How can a small protein hold a surface that is greasy in the middle and charged or polar at the edges? That is the problem posed by the PTS EIIA type-4 domain-containing protein from Elusimicrobiota. The target site offers Val22, Val23, Leu93, Leu97 and Phe101 as hydrophobic ground, with Asp119 and Lys122 close by and backbone polar groups exposed around Glu21 to Ala24.

The binder is a 75-residue minibinder that meets this site mainly with its first two helices. Every structure and every effect on binding described here is a plausible estimate from a computer model; nothing has been measured.

Target sequence: MIKIVISTHGKLAQELVSSAEVVAGKQSNLYVIKKSDNDSLAQMQNKINNLLKNINDEDGTLILTDIIGGSPCNASTPACKSFNTEILSGVNLPMVLSAIFLSKNTKTVSDLAEKVLFDGQKSIINVKKMLLNKIK

Starting binder sequence: DLLEFLDQVAGNAPNLRTPSEKRLAGAGAYSIFAIFFGERVSPRRLRDLLAAQAAIRTERELREFIEELKRVIAQ

A model of the two together, with the target as the first chain:
Amino acid sequence: MIKIVISTHGKLAQELVSSAEVVAGKQSNLYVIKKSDNDSLAQMQNKINNLLKNINDEDGTLILTDIIGGSPCNASTPACKSFNTEILSGVNLPMVLSAIFLSKNTKTVSDLAEKVLFDGQKSIINVKKMLLNKIK
Amino acid sequence: DLLEFLDQVAGNAPNLRTPSEKRLAGAGAYSIFAIFFGERVSPRRLRDLLAAQAAIRTERELREFIEELKRVIAQ
């Protein structure tokens, strides 16, 4: 089963996991890495590497991050050379739910990453336009 | 598959303590349903399901909503 790591600034990752588990129940393949205010890039790299050494295998790991260019994302990119990993930025709650749902039956983490990317983008809807979209 | 996910949402319903948590579970189920099955459902039907999700307050209402999603999939 593909593993899911959520790495963000502050408490965002934990809150995303809590909300996703309200929907889908507890998940054994879902992990959180928190960036503390004092974490250097190197400390973030160590956190991600230590976790991946324990959990990553041939099934792979998908890393979901909050913002491209932030240290959660930047610290994760070296992992692609040493581990079977893929990285997405811009995590939202539907992405976490999609990753949970698809991780059980998706063969490769590369395929999972592309599906979760598509689903995350598709989940973002201009709600006003949807409600005002005249009989569409 | 999508039915298995919906069963998982329903199976977790007894663990939810508040109406707000029950609505969130319904919103999560609706979101995944709309992503994977929404193109096979009329816009009017999707809006009706969204309204039903927003009205969830009890465990029974959540379970009924999940069953309705499953019925729509089976049609």

In the starting model, binder Phe5, Val9, Leu24 and Ile32 cover the hydrophobic ground. Binder Gln8 and Asn12 hydrogen-bond to target backbone, and binder Glu39 forms a salt bridge with target Lys122. This design is the first incumbent, and each variant is compared with the incumbent of the moment.

### G28L and P43F

The first variant makes two changes. Gly28, in binder helix 2, lies lightly against target Val23 and Leu97; Pro43, in helix 3, just reaches target Lys136. The pair is expected to be a much weaker binder, and the incumbent stays. Neither new side chain is placed with confidence. Leucine may be too bulky for the spot glycine occupies, but the two changes cannot be separated.

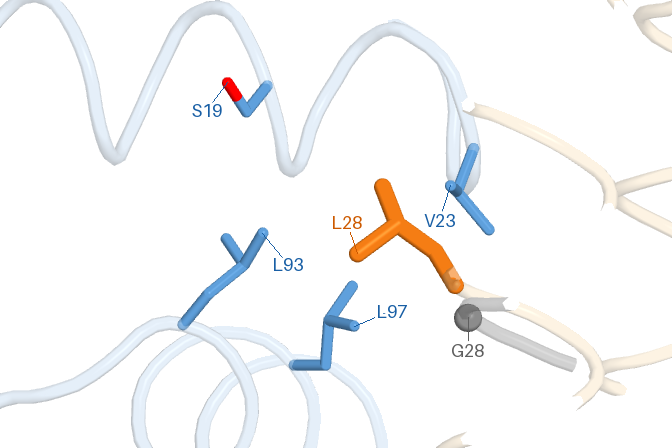
Close-up of G28L with target Ser19, Val23, Leu93 and Leu97; the old side chain is gray, the new one orange and the target's residues blue. Dashes in these pictures mark polar contacts in a single prediction; a bond that most other predictions lack is treated as absent in the text.

### G28Y and F36V

Gly28 changes again, now to tyrosine, together with Phe36, a helix 2 residue that packs against target Phe101, Leu102 and Asp119. Predicted binding is greatly reduced, so the incumbent is kept. The model settles on no clear position for either residue. Extra bulk at 28 and lost aromatic surface at 36 are both plausible causes, and the variant does not tell them apart.

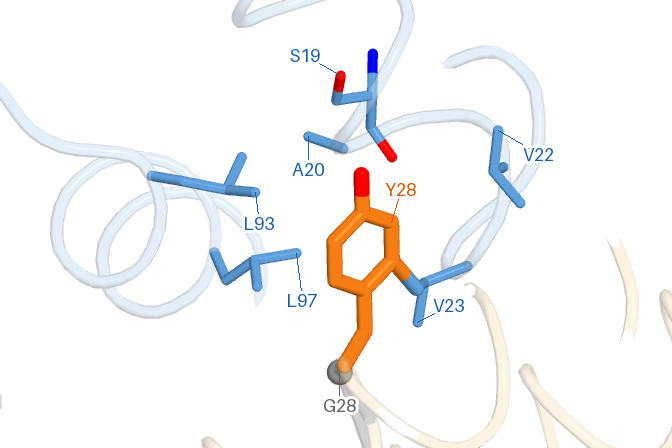
Close-up of G28Y with target Ser19, Ala20, Val22, Val23, Leu93 and Leu97.

### R47S

Arg47 sits in binder helix 3, at the rim, in slight contact with target Lys136. The variant shortens it to serine. Predicted binding is essentially unchanged, and the incumbent remains. Ser47 now rests against target Lys134 instead. The arginine probably contributes little here, which would fit a positive side chain facing a lysine.

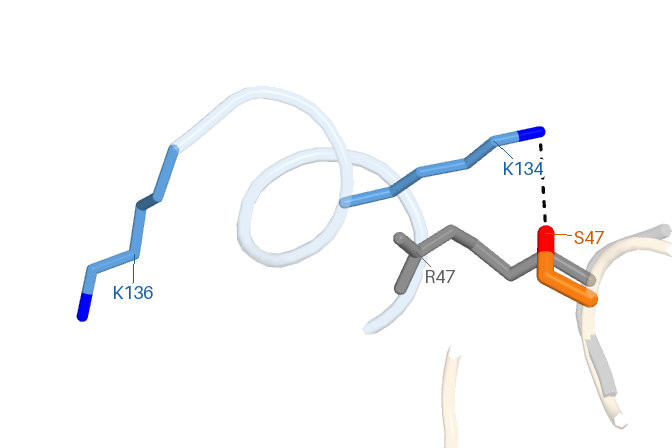
Close-up of R47S with target Lys134 and Lys136.

### A25W

Ala25, in helix 2, lightly touches target Val22 and Val23. The change puts tryptophan, the largest side chain, in place of one of the smallest. The variant ranks far lower, and the incumbent stays. Trp25 has no reliable placement in the model, probably because there is too little room for it.

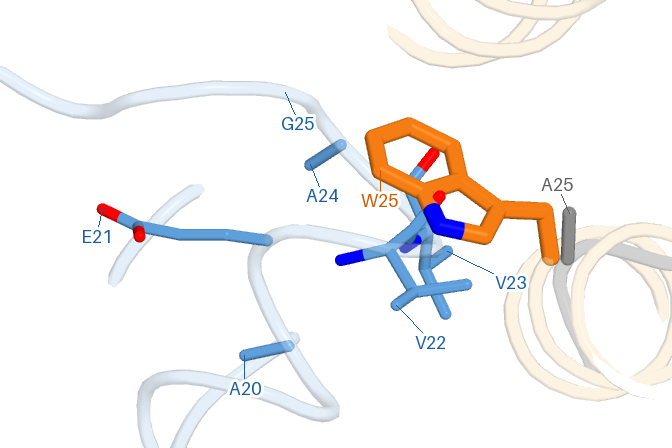
Close-up of A25W, laid onto the earlier design's pose, with target Ala20, Glu21, Val22, Val23, Ala24 and Gly25.

### D1F and A25L

Asp1, in the loop at the binder's start, has a faint contact with target Phe101 and Asn105. It becomes phenylalanine while Ala25 becomes leucine. Together, the changes are predicted to weaken binding, so neither is carried forward. Phe1 does pack against target Phe101, but Leu25 gains nothing over alanine, and binder Asn12 loses its packing on target Gly25. The added bulk may disturb the neighboring fit, though which change is responsible stays open.

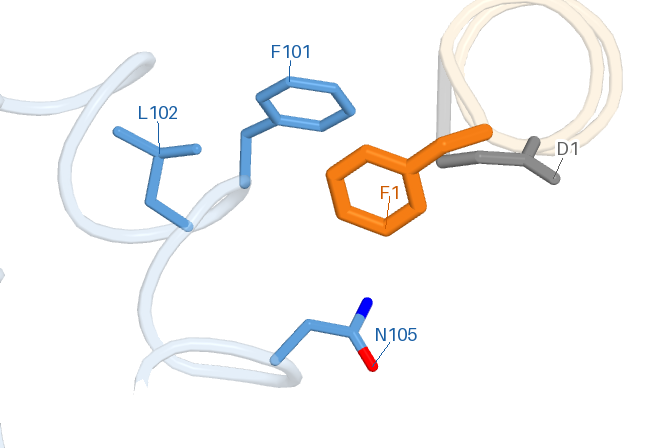
Close-up of D1F with target Phe101, Leu102 and Asn105.

### F5V and S31I

Phe5, in helix 1, packs against target Phe101, ring to ring. Ser31, in helix 2, only brushes target Pro94. The variant trims the first to valine and enlarges the second to isoleucine. It is expected to be a weaker binder, and the incumbent holds. Neither replacement has a dependable pose. Losing an aromatic partner for Phe101 is a likely part of the cost, but the share owed to Ile31 is unknown.

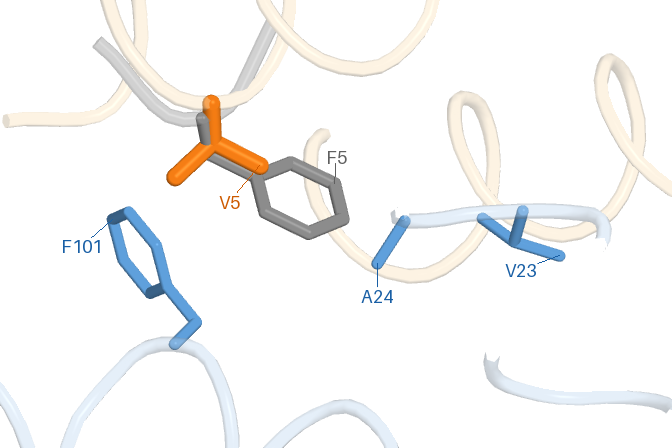
Close-up of F5V with target Val23, Ala24 and Phe101.

### I32V

Ile32, in helix 2, packs on target Leu97. Valine is the same kind of side chain, one carbon shorter. The variant ranks about level with the incumbent, which is retained. Val32 keeps Leu97 and also meets target Phe101, as does binder Leu2. Both residues are hydrophobic and branched, so the swap presumably alters little.

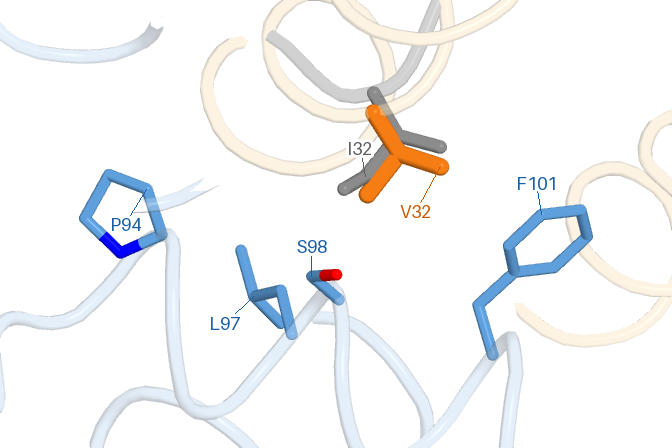
Close-up of I32V with target Pro94, Leu97, Ser98 and Phe101.

### A25P

Ala25 returns, this time changed to proline, in the middle of helix 2 beside target Val22 and Val23. This is expected to reduce affinity severely, and the incumbent stays. The model gives Pro25 no trustworthy position. Proline cannot supply the backbone hydrogen bond a helix normally uses, so the likely harm is to the helix itself.

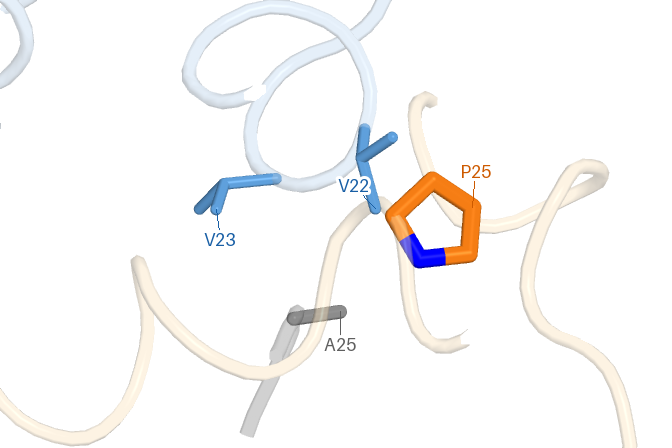
Close-up of A25P, laid onto the earlier design's pose, with target Val22 and Val23.

### Q8R and V9L

These neighbors sit in helix 1. Gln8 packs on target Ala24 and hydrogen-bonds to its backbone, while Val9 packs on target Val23. They become arginine and leucine. Predicted binding is reduced, and the incumbent is unchanged. Neither new residue is positioned confidently, so the original contacts can no longer be counted on. Both new side chains are larger, which may upset a close fit, but the two effects are not separable.

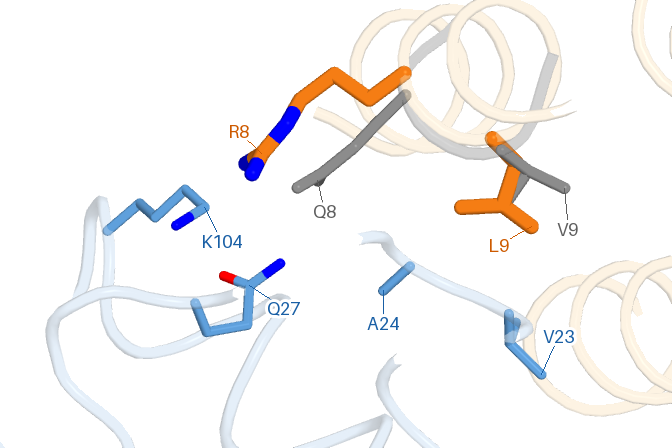
Close-up of Q8R and V9L with target Val23, Ala24, Gln27 and Lys104.

### L24H

Leu24, in helix 2, packs on target Ser19 and Val22. Histidine replaces it, bringing a polar ring. The variant ranks lower, and leucine stays in the incumbent. This happens even though His24 keeps both packing contacts and adds hydrogen bonds to the side chain and backbone of target Ser19. Perhaps the polar ring suits the hydrophobic surroundings less well; the contacts alone do not explain the result.

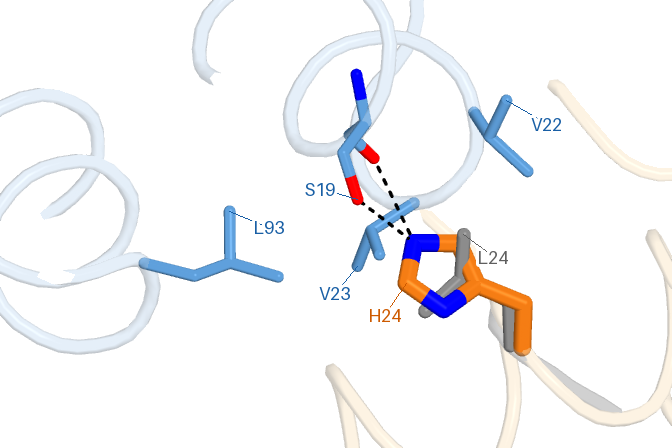
Close-up of L24H with target Ser19, Val22, Val23 and Leu93.

### A34R

Ala34 lies in helix 2 and has no lasting contact with the target. The change to arginine gives it a long, charged side chain. This is predicted to strengthen binding by a large margin, and the variant becomes the new incumbent. Arg34 packs on target Ile125 and hydrogen-bonds to the backbone of target Lys136. A long side chain can apparently reach target surface that alanine leaves unused.

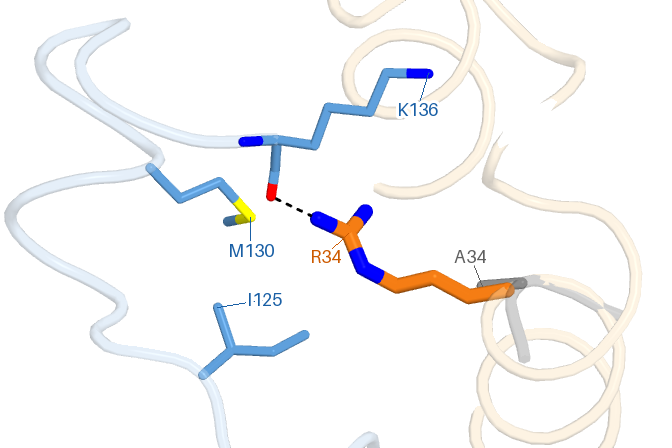
Close-up of A34R with target Ile125, Met130 and Lys136.

### E21G

Glu21 of the binder, at helix 2, packs on target Val22. Glycine removes its side chain entirely. The variant is expected to be a far weaker binder, and the incumbent, now carrying Arg34, stays. Gly21 has no confident pose. The packing is lost, and glycine also makes helices more flexible, so either could contribute.

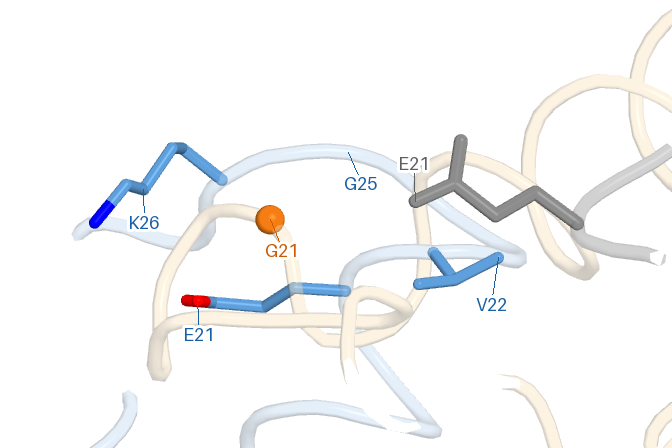
Close-up of E21G, laid onto the earlier design's pose, with target Glu21, Val22, Gly25 and Lys26.

### L24Y and R47L

Leu24, still packed on target Ser19 and Val22, becomes tyrosine. Arg47, which in this incumbent hydrogen-bonds to target Asn133, becomes leucine. Affinity is predicted to fall sharply, and neither change is kept. Tyr24 holds the old contacts and adds target Leu93, and Leu47 packs on target Lys134, yet binder Glu21 loses its packing on target Val22. The larger ring may push its surroundings out of place, although Leu47 could also play a part.

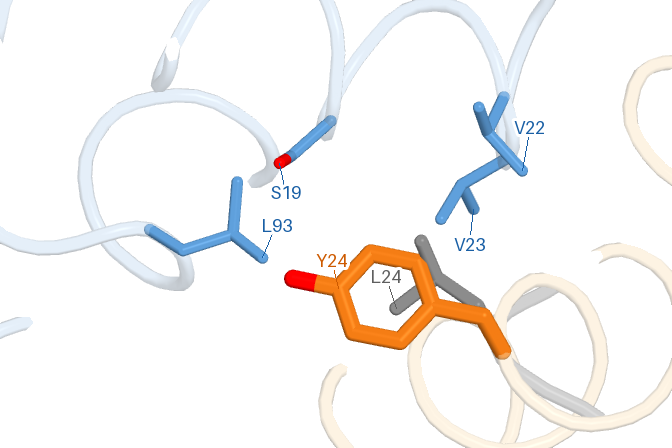
Close-up of L24Y with target Ser19, Val22, Val23 and Leu93.

### V9I and L24W

Val9, packed on target Val23, gains one carbon as isoleucine. Leu24 becomes tryptophan. The pair ranks far below the incumbent, which remains. Ile9 keeps its contact, and Trp24 gains target Leu93 and a hydrogen bond to the backbone of target Ser19. Elsewhere, binder Asn12 loses its hydrogen bond to the backbone of target Glu21, and binder Ile32 loses target Ser98. Local gains seem to cost contacts nearby, with tryptophan's size a possible cause.

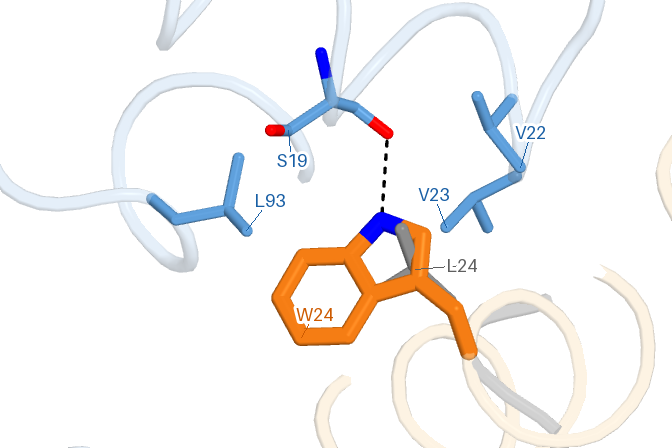
Close-up of L24W with target Ser19, Val22, Val23 and Leu93.

### R34F and L46I

Arg34 packs on target Ile125 and hydrogen-bonds to the backbone of target Lys136; Leu46, in helix 3, packs on Lys136 too. They change to phenylalanine and isoleucine. The variant is expected to be a weaker binder, so Arg34 and Leu46 stay. Phe34 packs on target Ile125 and Met130 but cannot hydrogen-bond through its side chain, and Ile46 makes only slight contact with Met130. Losing the polar contact may matter, but Ile46 clouds the reading.

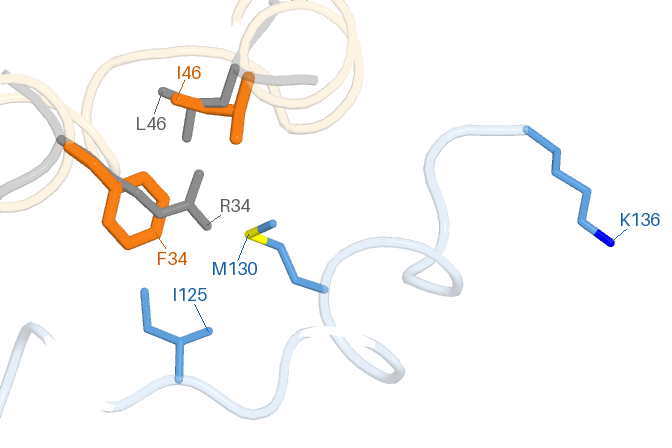
Close-up of R34F and L46I with target Ile125, Met130 and Lys136.

### F36H and R47I

Phe36 packs on target Phe101, Leu102 and Asp119, and Arg47 hydrogen-bonds to target Asn133. Histidine and isoleucine take their places. Predicted binding is improved, and both changes enter the new incumbent. His36 keeps Phe101 and Asp119, gives up Leu102 and gains a hydrogen bond to Asp119; Ile47 packs on target Leu131 and Lys134. An aromatic ring that is also polar plausibly suits a site with both a phenylalanine and an aspartate. How much Ile47 adds is not known.

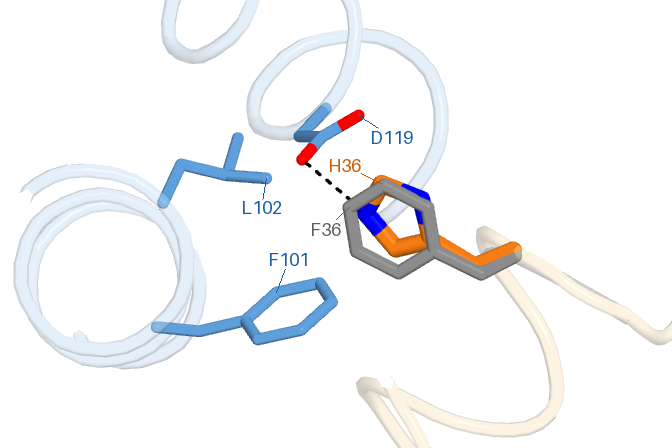
Close-up of F36H with target Phe101, Leu102 and Asp119.

### E21A

Binder Glu21 changes once more, now to alanine, which favors helices but is much shorter. Glutamate's contact is still the packing on target Val22. Predicted binding is again greatly reduced, and the incumbent stays. Ala21 is not confidently placed. Since alanine is comfortable in a helix, flexibility alone is an unlikely explanation; the longer side chain itself seems to matter, though one packing contact hardly accounts for so large a drop.

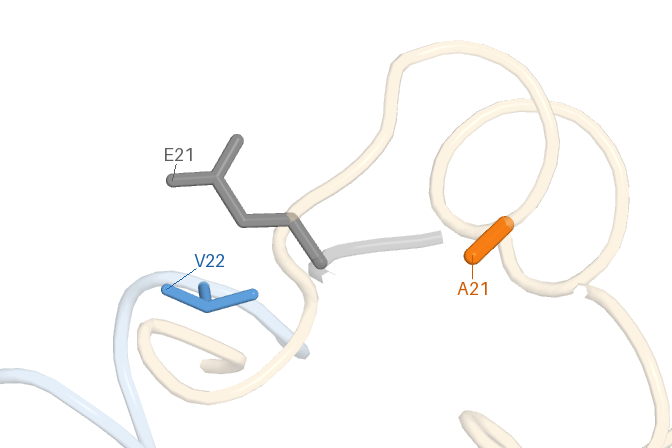
Close-up of E21A, laid onto the earlier design's pose, with target Val22.

### A29S and R34A

Ala29, in helix 2, grazes target Val23 and becomes serine. Arg34, which now packs on target Ile125 and hydrogen-bonds to the backbone of target Lys122, goes back to alanine. The variant ranks far lower, and the incumbent keeps both residues. Neither replacement has a settled pose. Loss of arginine's reach is the likelier cause, in line with the earlier A34R change, but Ser29 may add to it.

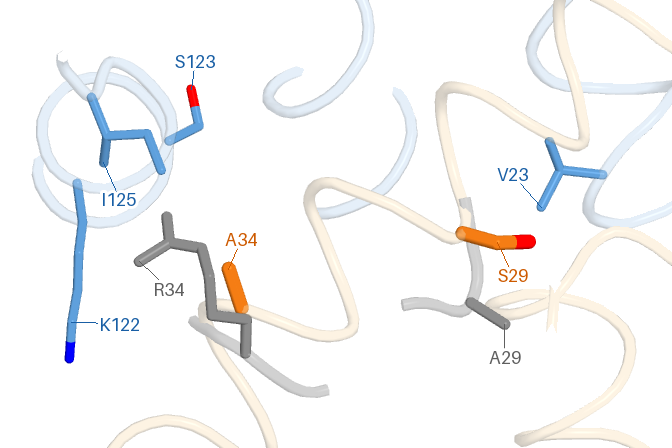
Close-up of R34A and A29S, laid onto the earlier design's pose, with target Val23, Lys122, Ser123 and Ile125.

### I35L

Ile35, in helix 2, packs on target Asp119 and Ser123, and its backbone hydrogen-bonds to target Lys122. Leucine has the same size but branches differently. Predicted binding is unchanged, and the incumbent stands. Leu35 packs on Asp119, Lys122 and Ser123, while the backbone hydrogen bond is no longer seen. The added packing may offset that loss.

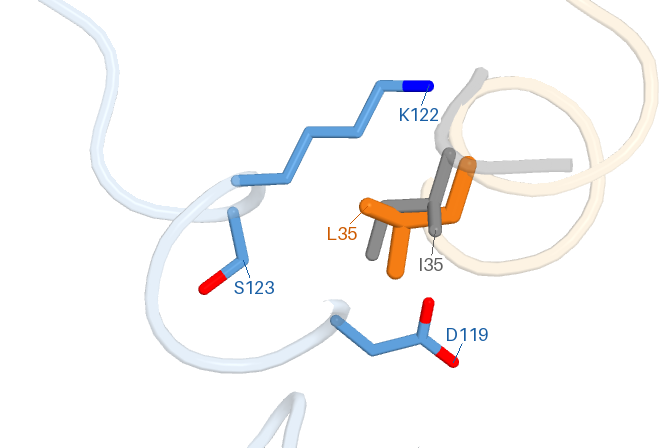
Close-up of I35L with target Asp119, Lys122 and Ser123.

### The design that remains

The overall best is the incumbent carrying A34R, F36H and R47I. It is predicted to bind far more strongly than the starting design, and its modelled interface is confident.

Final binder sequence: DLLEFLDQVAGNAPNLRTPSEKRLAGAGAYSIFRIHFGERVSPRRLIDLLAAQAAIRTERELREFIEELKRVIAQ

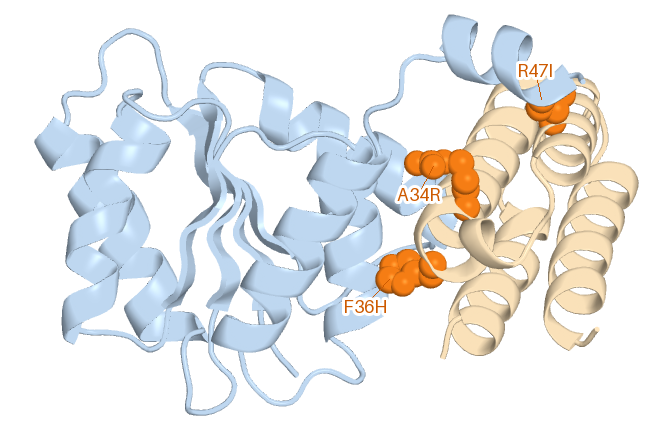
The whole final complex, with the target pale blue, the binder pale orange and the side chains that differ from the start shown as orange spheres.

### What this target wants from a binder

The predictions favor a hydrophobic core with polar contacts around it. Against target Ser19 and Val22, binder position 24 does best with leucine: histidine alone ranks lower, and tyrosine and tryptophan do much worse in paired variants, even with added contacts. Position 32 accepts isoleucine or valine against Leu97, and position 35 accepts isoleucine or leucine near Asp119 and Ser123. Phe5 looks worth keeping against Phe101, though its only test came with a second change.

Around that core, position 34 favors a long side chain that can both pack on Ile125 and hydrogen-bond to target backbone; arginine does this. Position 36 appears to suit histidine, which meets Phe101 and Asp119 together, but its gain arrived alongside Ile47. Position 47 tolerates serine. Position 21 needs its glutamate, since both shorter replacements are predicted to be very costly.

Avoid bulk or proline at position 25, where alanine fits best of the residues tried. Be wary of large side chains at position 28 and of altering Gln8 and Val9, remembering that those warnings rest on combined changes. Above all, a new contact is not a gain in itself: several variants add one and are still expected to bind less well.